# Antibody mutations against a bacterial cold-shock protein

Target, a bacterial cold-shock protein: MATGTVKFFNDQKGFGFIKPEDGSNDVFVHRSNIETADQTLFDNQRVEFELGEGRKGPEAKNVRPL

Starting antibody Fv, numbered sequentially along each chain: VH: EVKLVESGGGLVKPGGSLKLSCAASGFTFSDYNMSWVRQTPEKRLEWVATINYDGSKTYSLDSVKGRFTFFRDNARNTLYLQMSSLRSEDTAMYFCSRKDPGIGLAYWGQGTLVTVSS VL: DVLMTQTPLSLPVGLGDQASISCRSSQSLSAGEGNYRLEWYLQKPGQSPKLLIYKGSNRASGVPDRFSGSGSGTDFTLKISRVEAEDLGVYYCFQTLRRLATFGGGTKLEIK

In silico complex, binder last:
């Protein structure tokens, strides 16, 4: 389990990136992995997530607001 | 014109089942997450579930997990709620609503009444 | 889970008066700088709920400017600057920030 800050989230396209607090590379997030009733994220929002594998490389899974 | 019409409500006994439908028109149904919200006889509003645009993921109240199944048929522009093991506390007017990204529940149907009574 | 507490439960007002309705959440509804996942809905008698305010302070399409939302963190307020007869009904706050979305218990606006 990791933590990070949302770099951006494009609500229309349903994806964004998370900047991990540990300084590692930005991680892709798709709306389908956002565990909120809204299935959206906002710039600068703090989140927890699990680093997983997507079709195009590393992807955030089980993304939840902090 | 965005239009949502719920149906399938009725009177059932505890332990019974009902299937609710929400017919959608006036927008591209498969572009939108959809929600079920219910209103109790005491006029309290309860969010029940949200199902994402392609039906692949559902978030719901813990109290309905295992009893309610949420799905959608994007080819028929219809949202469904299959209820089973109904309890008296499930008595409510059930609304479907379109979730508008970044905004909220901007469009609601008129509701369908479910009464669970002995 | 986020508890949403509305006060008052019932609010009698005279036509033309200002009305103020409070919503307090058990957890912060901040979703990043200046963004709050707090919405206000009005249900008029015999009607479905209608969205009034989103993100704490933004009026939904077609909502008169006499409605305003404010607040931050856990404390939010809906104000009606000059109550009209058509404003009668029950007002609900609603949050969608967490895994389970939750409504407040409602505030019934009554005309004296």
């Amino acid at each position: 389990m990791a933590t990070g800050t949302v770099k951006f989230f494009n609500d229309q396209k349903g994806f964004g990136f998370i900047k991990p607090e540990d300084g590692s590379n930005d991680v892709f997030v798709h709306r389908s992995n956002i565990e909120t009733a809204d299935q959206t994220l906002f710039d600068n929002q703090r989140v927890e997530f699990e680093l997983g594998e997507g079709r195009k490389g590393p992807e955030a899974k089980n993304v939840r607001p902090l | 014109e965005v239009k949502l019409v719920e149906s399938g409500g009725g009177l059932v006994k505890p332990g019974g089942s009902l299937k609710l439908s929400c017919a959608a028109s006036g927008f591209t149904f498969s572009d939108y997450n959809m929600s079920w919200v219910r209103q109790t006889p005491e006029k309290r509003l309860e969010w029940v579930a949200t199902i994402n645009y392609d039906g692949s993921k559902t978030y719901s109240l813990d109290s309905v997990k295992g009893r309610f199944t949420f799905f959608r048929d994007n080819a028929r522009n219809t949202l469904y709620l299959q209820m089973s093991s109904l309890r008296s506390e499930d008595t409510a007017m059930y609304f479907c609503s379109r979730k508008d990204p970044g905004i909220g529940l901007a469009y609601w149907g008129q509701g369908t009444l479910v009464t669970v009574s002995s | 889970d986020v508890l949403m507490t509305q006060t008052p439960l019932s609010l009698p007002v005279g036509l033309g008066d200002q009305a103020s309705i409070s919503c307090r959440s058990s957890q912060s509804l901040s979703a990043g700088e200046g963004n709050y996942r707090l919405e206000w809905y009005l249900q008029k008698p015999g009607q479905s709920p209608k969205l009034l305010i989103y993100k704490g302070s933004n009026r939904a399409s077609g909502v008169p400017d006499r409605f305003s939302g404010s607040g931050s963190g856990t404390d939010f307020t809906l104000k009606i600057s000059r109550v009209e007869a058509e404003d009668l009904g029950v007002y609900y706050c609603f949050q969608t920030l967490r895994r389970l979305a939750t409504f407040g218990g409602g505030t019934k606006l009554e005309i004296k």

All structures and outcomes here are computed predictions, untested by experiment.

## Light-chain Glu33Gln/Arg37Tyr/Thr96Met

Light-chain Glu33 grazes target Asp43 and Asn44, Arg37 salt-bridges target Asp38 and lies against Phe42, and Thr96 hydrogen-bonds to Asp38. Would swapping in Glu33Gln/Arg37Tyr/Thr96Met be an upgrade for binding?

Yes, a predicted upgrade, and it is carried forward. Tyr37 nestles among target Thr36, Asp38, Phe42 and Pro65, hydrogen-bonding to Gln45 and the Thr40 backbone. Met96 bonds backbone to backbone with target Ala37, while Gln33 makes no lasting contact. Tyrosine's ring and hydroxyl may outweigh the lost salt bridges to Asp38, though no mutation is isolated here.

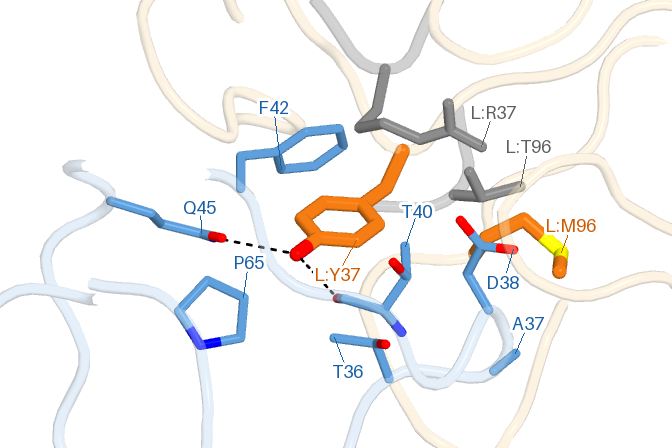
Light-chain Arg37Tyr/Thr96Met, old side chains gray and new ones orange, with target residues including Asp38, Phe42 and Gln45 in blue. Only one of the repeated predictions is pictured each time, with dashes for its possible hydrogen bonds; a bond that most other predictions lack is treated as absent in the text.

## Heavy-chain Tyr53Glu/Pro101Asn, light-chain Tyr37Leu

Heavy-chain Tyr53 rests on target His30 and Arg31, heavy-chain Pro101 meets target Asp11, and light-chain Tyr37 sits beside target Phe42. Is this a gain-of-affinity combination?

No, predicted affinity falls sharply, and no reliable complex emerges. Leucine lacks tyrosine's hydroxyl, a plausible cause, but the heavy-chain mutations may contribute.

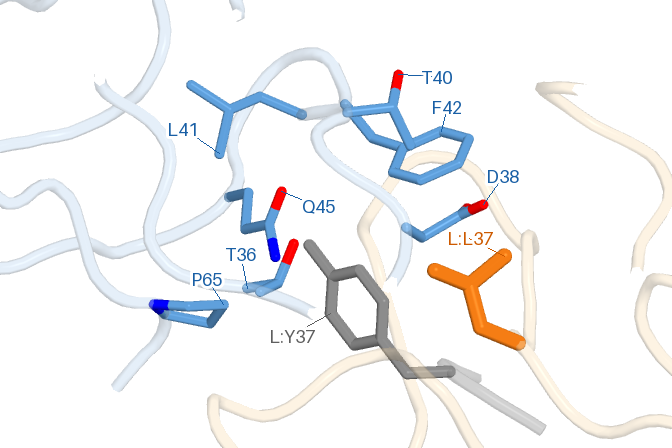
Light-chain Tyr37Leu with target Thr40, Phe42 and Gln45.

## Light-chain Ala31Trp

Light-chain Ala31 touches target Phe42. Does the Ala31Trp variant enhance binding?

No, it greatly reduces predicted binding. The antibody's placement becomes uncertain, perhaps because so large a ring is hard to accommodate here.

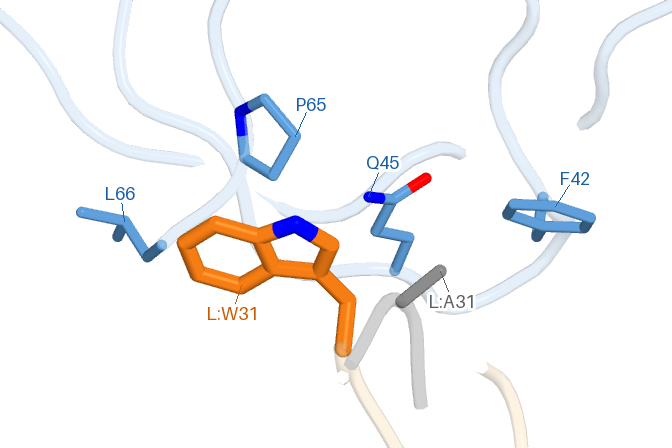
Light-chain Ala31Trp, overlaid on the earlier design's pose, with target Phe42, Gln45, Pro65 and Leu66.

## Heavy-chain Gly102Tyr, light-chain Tyr37Asn/Met96Ile

Heavy-chain Gly102 skims target Asp11, Asp38 and Thr40, while light-chain Tyr37 and Met96 both press against Asp38. Do these mutations weaken the interaction?

Yes, the modelled interaction is far weaker, with no dependable arrangement. Asparagine probably cannot span tyrosine's contacts, though either accompanying mutation could also hurt.

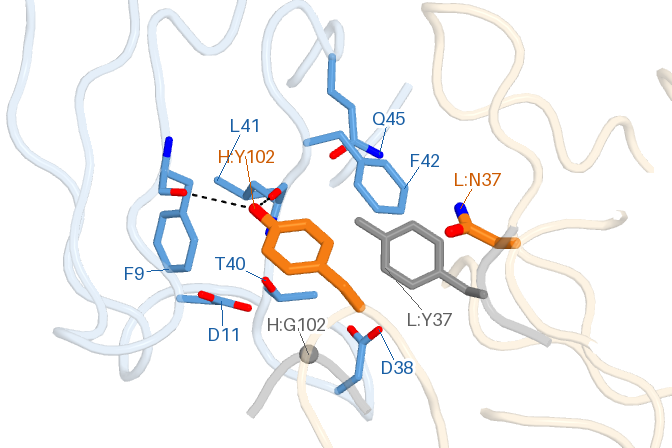
Light-chain Tyr37Asn and heavy-chain Gly102Tyr with target Asp11, Asp38, Thr40 and Phe42.

## Light-chain Met96Tyr/Arg98Pro

In light-chain CDR3, Met96 and Arg98 both form backbone hydrogen bonds with target Ala37. Suppose someone swaps in Met96Tyr/Arg98Pro. Is that an upgrade?

No, a predicted downgrade, with the new contacts unresolved. Proline restricts the backbone and lacks an amide hydrogen, so it may disturb this pairing, while tyrosine may crowd it.

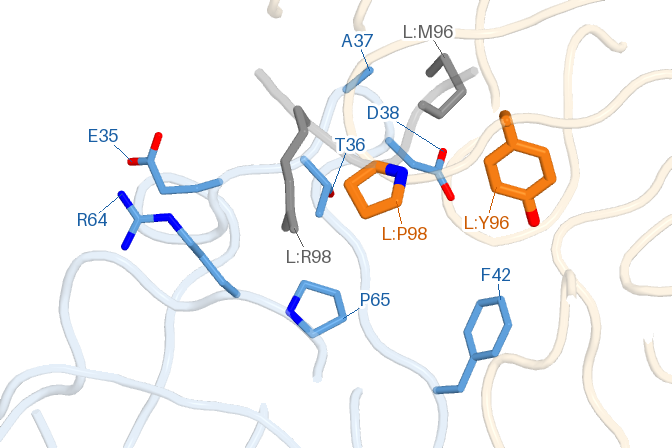
Light-chain Met96Tyr/Arg98Pro with target Ala37, Asp38 and Pro65.

## Heavy-chain Tyr59Phe/Gly102Asp

Heavy-chain Tyr59 only brushes target Ser32, and heavy-chain Gly102 lies near target Asp11 and Asp38. Does Tyr59Phe/Gly102Asp bring a gain in affinity?

No, computed affinity drops steeply. Without a trustworthy structure the cause is uncertain, but the target's nearby aspartates could repel the added one.

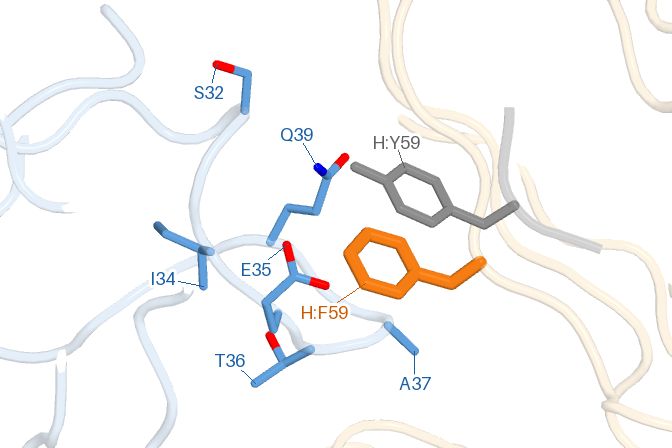
Heavy-chain Tyr59Phe with target Ser32, Ile34, Glu35 and Gln39.

## Light-chain Met96Thr

Light-chain Met96 lies against target Ala37 and Asp38. Does returning it to threonine enhance binding?

Yes, predicted binding improves greatly, making this the best design so far. Thr96 keeps the backbone bond to target Ala37 and regains its hydrogen bond to Asp38. A small hydroxyl likely suits that carboxylate better than a nonpolar chain does. The first design apparently improves despite its methionine.

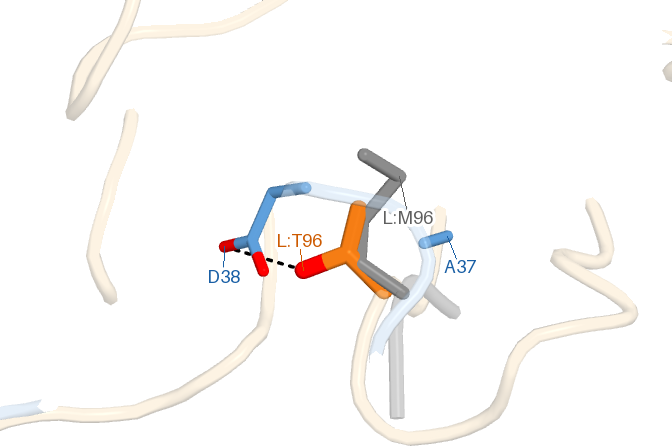
Light-chain Met96Thr with target Ala37 and Asp38.

## Heavy-chain Tyr53Glu, light-chain Tyr37Asn/Leu97Glu

Heavy-chain Tyr53 contacts target His30 and Arg31, and light-chain Tyr37 and Leu97 both meet target Pro65. Do these mutations weaken the interaction?

Yes, severely in the prediction, which settles on no clear binding mode. Replacing rings and a hydrophobic chain with polar groups probably sacrifices packing.

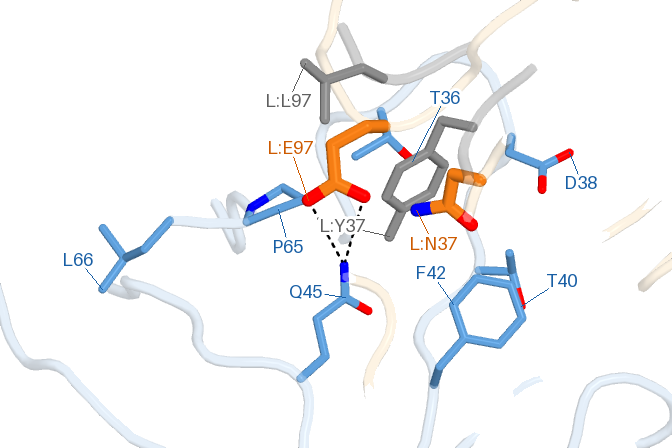
Light-chain Tyr37Asn/Leu97Glu with target Phe42, Gln45 and Pro65.

## Light-chain Tyr37Ile/Thr96Ile

Light-chain Tyr37 hydrogen-bonds to target Thr40 and Gln45, and light-chain Thr96 to target Ala37 and Asp38. Would isoleucine at both positions be an upgrade?

No, a large predicted downgrade. Ile37 reaches only target Phe42, and Ile96 touches target Ala37 and Asp38 without hydrogen bonds. Heavy-chain contacts shift too. Nonpolar contact alone seems insufficient on this partly polar surface.

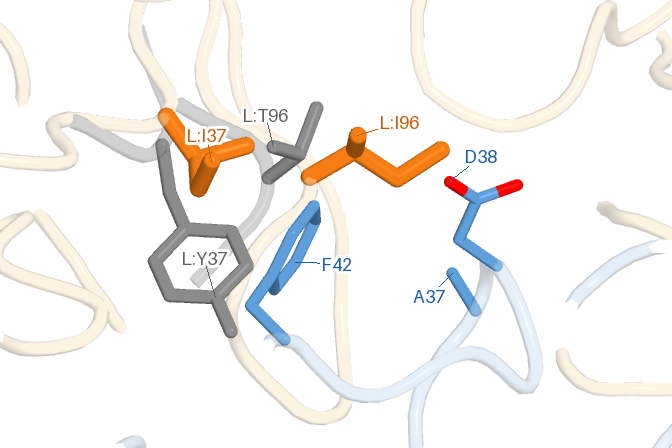
Light-chain Tyr37Ile/Thr96Ile, the old binder overlaid on the new pose, with target Ala37, Asp38 and Phe42.

## Light-chain Tyr37Ala/Leu97Ile/Arg98Gln

Light-chain Tyr37 and Leu97 share target Pro65, while light-chain Arg98 pairs with the backbone of target Ala37. Is this a gain-of-affinity set of mutations?

No, expected affinity is much lower, and the complex is poorly defined. Losing the tyrosine ring is the likeliest cause, although it is not tested alone.

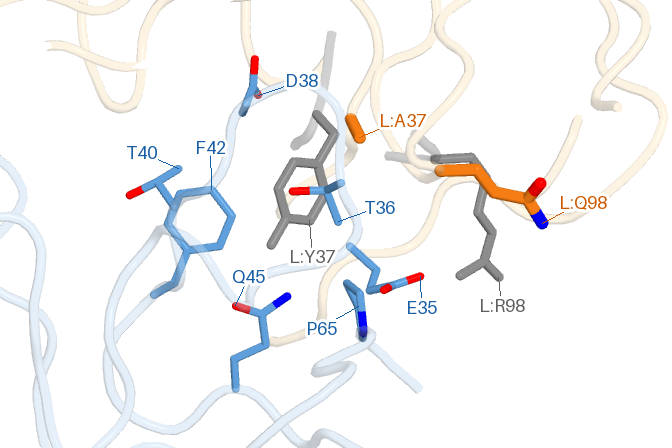
Light-chain Tyr37Ala/Arg98Gln with target Thr36, Asp38, Phe42 and Pro65.

## Heavy-chain Lys99Gly, light-chain Arg99Val

Heavy-chain Lys99 touches target Asp38 and hydrogen-bonds to the Ala37 backbone. Light-chain Arg99 makes a salt bridge and a backbone bond with target Glu35. Does this variant enhance binding?

Yes, modelled binding improves, and both mutations are kept. Heavy-chain Gly99 has no stable contact, while light-chain Val99 rests on target Glu35 and Thr36. Light-chain Tyr37 adds packing against target Gln45, and light-chain Arg98 bonds to the target's Pro65 backbone. Better seating of the loops may repay the lost polar contacts.

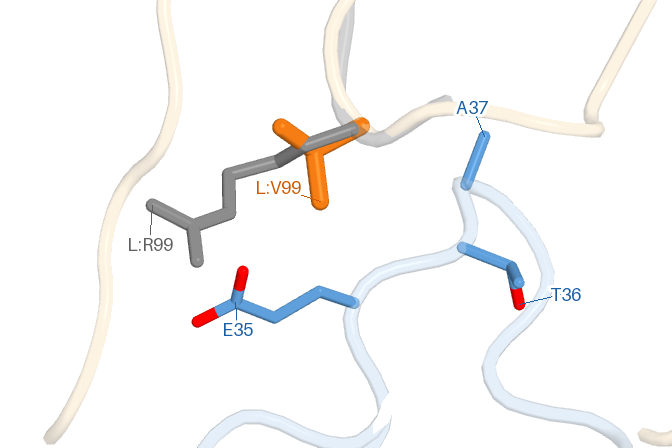
Light-chain Arg99Val with target Glu35, Thr36 and Ala37.

## Heavy-chain Tyr59Val, light-chain Gly32Thr/Leu100Ile

In the best design so far, none of these residues consistently touches the target. Does mutating them weaken the interaction?

No, the predicted interaction tightens, and all three mutations carry forward. Light-chain Thr32 now meets target Asn44 and Gln45, and neighbouring light-chain Ala31 also reaches Gln45, though some contacts elsewhere disappear. This added packing may explain the gain, but heavy-chain Val59 and light-chain Ile100, still without lasting contacts, could act indirectly.

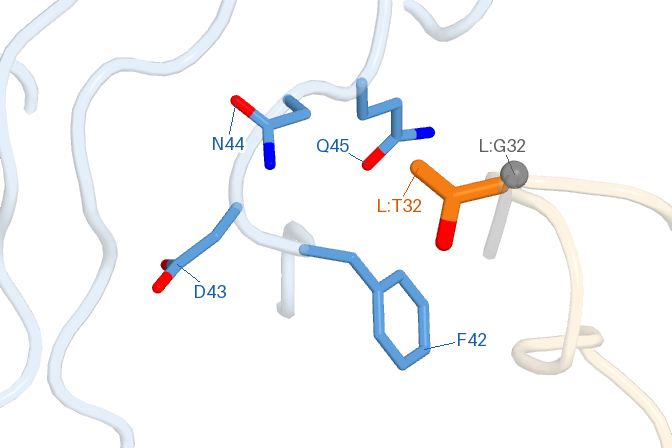
Light-chain Gly32Thr with target Phe42, Asp43, Asn44 and Gln45.

## Heavy-chain Tyr53Arg/Gly102Asp, light-chain Tyr37Leu

Heavy-chain Tyr53 leans on target His30, heavy-chain Gly102 grazes target Asp11 and Thr40, and light-chain Tyr37 retains its broad contacts. Would these swaps upgrade binding?

No, they are a major computed downgrade, with no convincing placement on the target. Lost tyrosine contacts and an acid near target Asp11 are both plausible reasons.

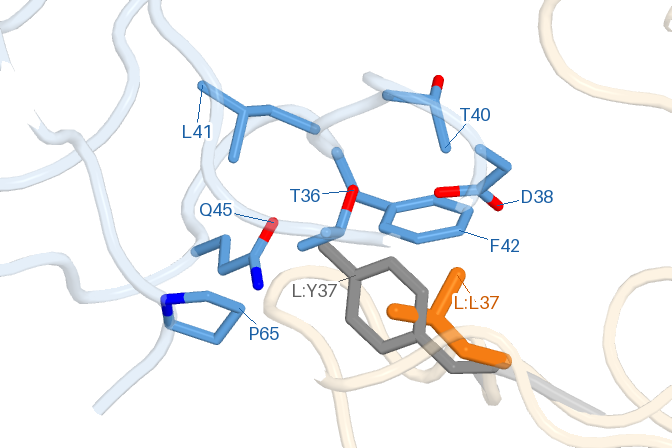
Light-chain Tyr37Leu, overlaid on the earlier design's pose, with target Thr40, Phe42 and Gln45.

## Heavy-chain Asp31Arg, light-chain Ala31Trp

Heavy-chain Asp31 lightly contacts target Arg31, and light-chain Ala31 sits against target Phe42 and Gln45. Is this a gain-of-affinity pair?

No, it reduces predicted affinity. The new arginine stays marginal. The tryptophan additionally reaches target Pro65 and Leu66, but light-chain Thr32, light-chain Thr96 and heavy-chain Pro101 each lose some packing. Its bulk may unseat other residues, consistent with the result for Ala31Trp alone.

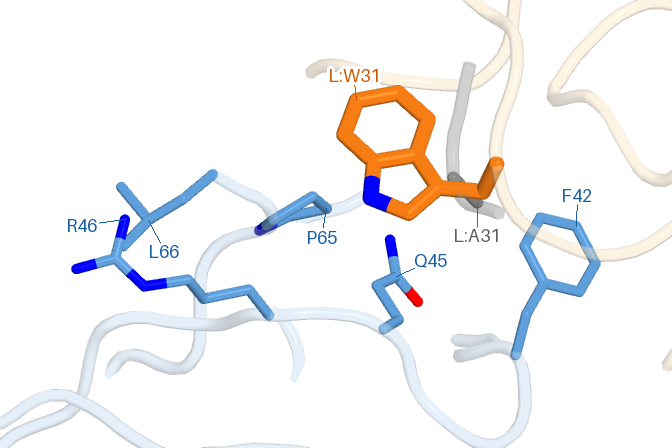
Light-chain Ala31Trp with target Phe42, Gln45, Pro65 and Leu66.

## Light-chain Ala101Phe

Light-chain Ala101 just reaches target Ala37. Does the Ala101Phe variant enhance binding?

No, it reduces modelled binding. The ring contacts target Thr36 and Ala37, and new hydrogen bonds appear elsewhere. However, heavy-chain Asn52 and Tyr53 release target Gln39 and His30, and light-chain Arg98 approaches the like-charged target Arg64. The extra volume may shift the interface unfavorably.

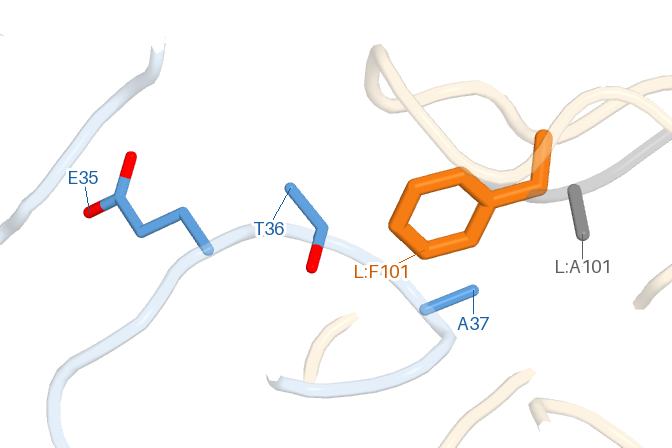
Light-chain Ala101Phe with target Glu35, Thr36 and Ala37.

## Heavy-chain Gly102Ile

Gly102, in heavy-chain CDR3, makes only glancing contact with target Asp11 and Thr40. Does Gly102Ile weaken the interaction?

Yes, the predicted interaction weakens. Isoleucine meets target Asp11 and Gln12, while heavy-chain Pro101 loses its contact with Asp11. The loop may need glycine's smallness or flexibility, which would also fit the designs carrying tyrosine or aspartate here.

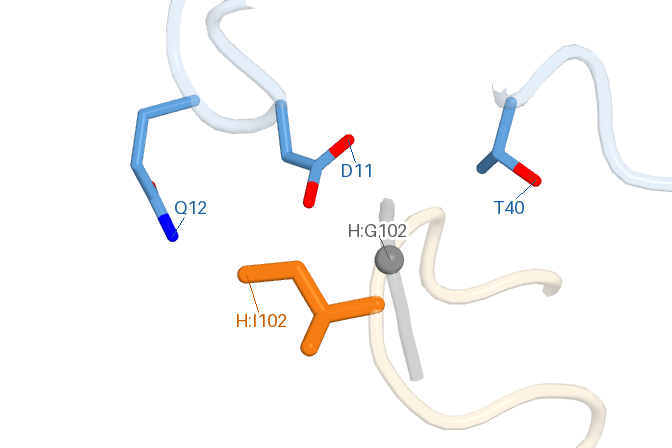
Heavy-chain Gly102Ile with target Asp11, Gln12 and Thr40.

## What this target wants from a binder

The best design overall carries heavy-chain Tyr59Val/Lys99Gly and light-chain Gly32Thr/Glu33Gln/Arg37Tyr/Arg99Val/Leu100Ile, and is predicted to bind far better than the start.

Its sequence: VH: EVKLVESGGGLVKPGGSLKLSCAASGFTFSDYNMSWVRQTPEKRLEWVATINYDGSKTVSLDSVKGRFTFFRDNARNTLYLQMSSLRSEDTAMYFCSRGDPGIGLAYWGQGTLVTVSS VL: DVLMTQTPLSLPVGLGDQASISCRSSQSLSATQGNYYLEWYLQKPGQSPKLLIYKGSNRASGVPDRFSGSGSGTDFTLKISRVEAEDLGVYYCFQTLRVIATFGGGTKLEIK

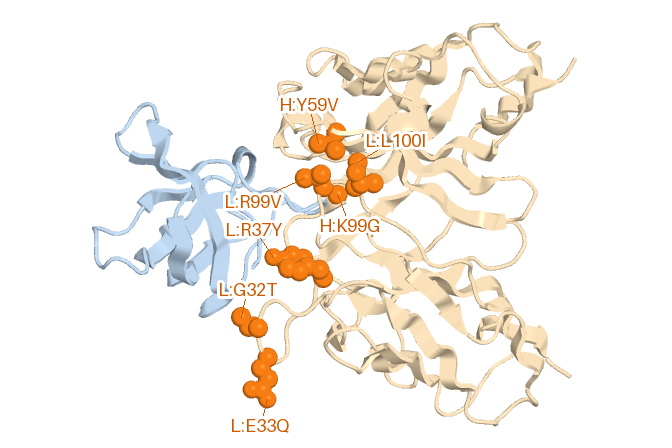
The final complex, target pale blue and binder pale orange, with side chains that differ from the start as orange spheres.

The predictions favor an interface centred on light-chain Tyr37, whose ring and hydroxyl suit the mixed surface around target Thr40, Phe42, Gln45 and Pro65. Every design replacing it fares far worse, though always alongside other mutations. Light-chain position 96 favors threonine, a small hydrogen-bond donor for target Asp38, with the backbones of light-chain Thr96 and Arg98 holding target Ala37.

Around this core, the favored design uses modest light-chain side chains: Ala31 on target Phe42, Thr32 on target Asn44 and Gln45, Leu97 on target Pro65 and Val99 on target Glu35. Heavy-chain Asn33 and Asn52 hydrogen-bond to target Gln39, heavy-chain Tyr53 covers target His30, and light-chain Lys55 salt-bridges target Asp11.

The predictions disfavor bulk at light-chain positions 31 and 101, larger replacements for heavy-chain Gly102, and nonpolar substitutes for the hydroxyl-bearing light-chain Tyr37 and Thr96.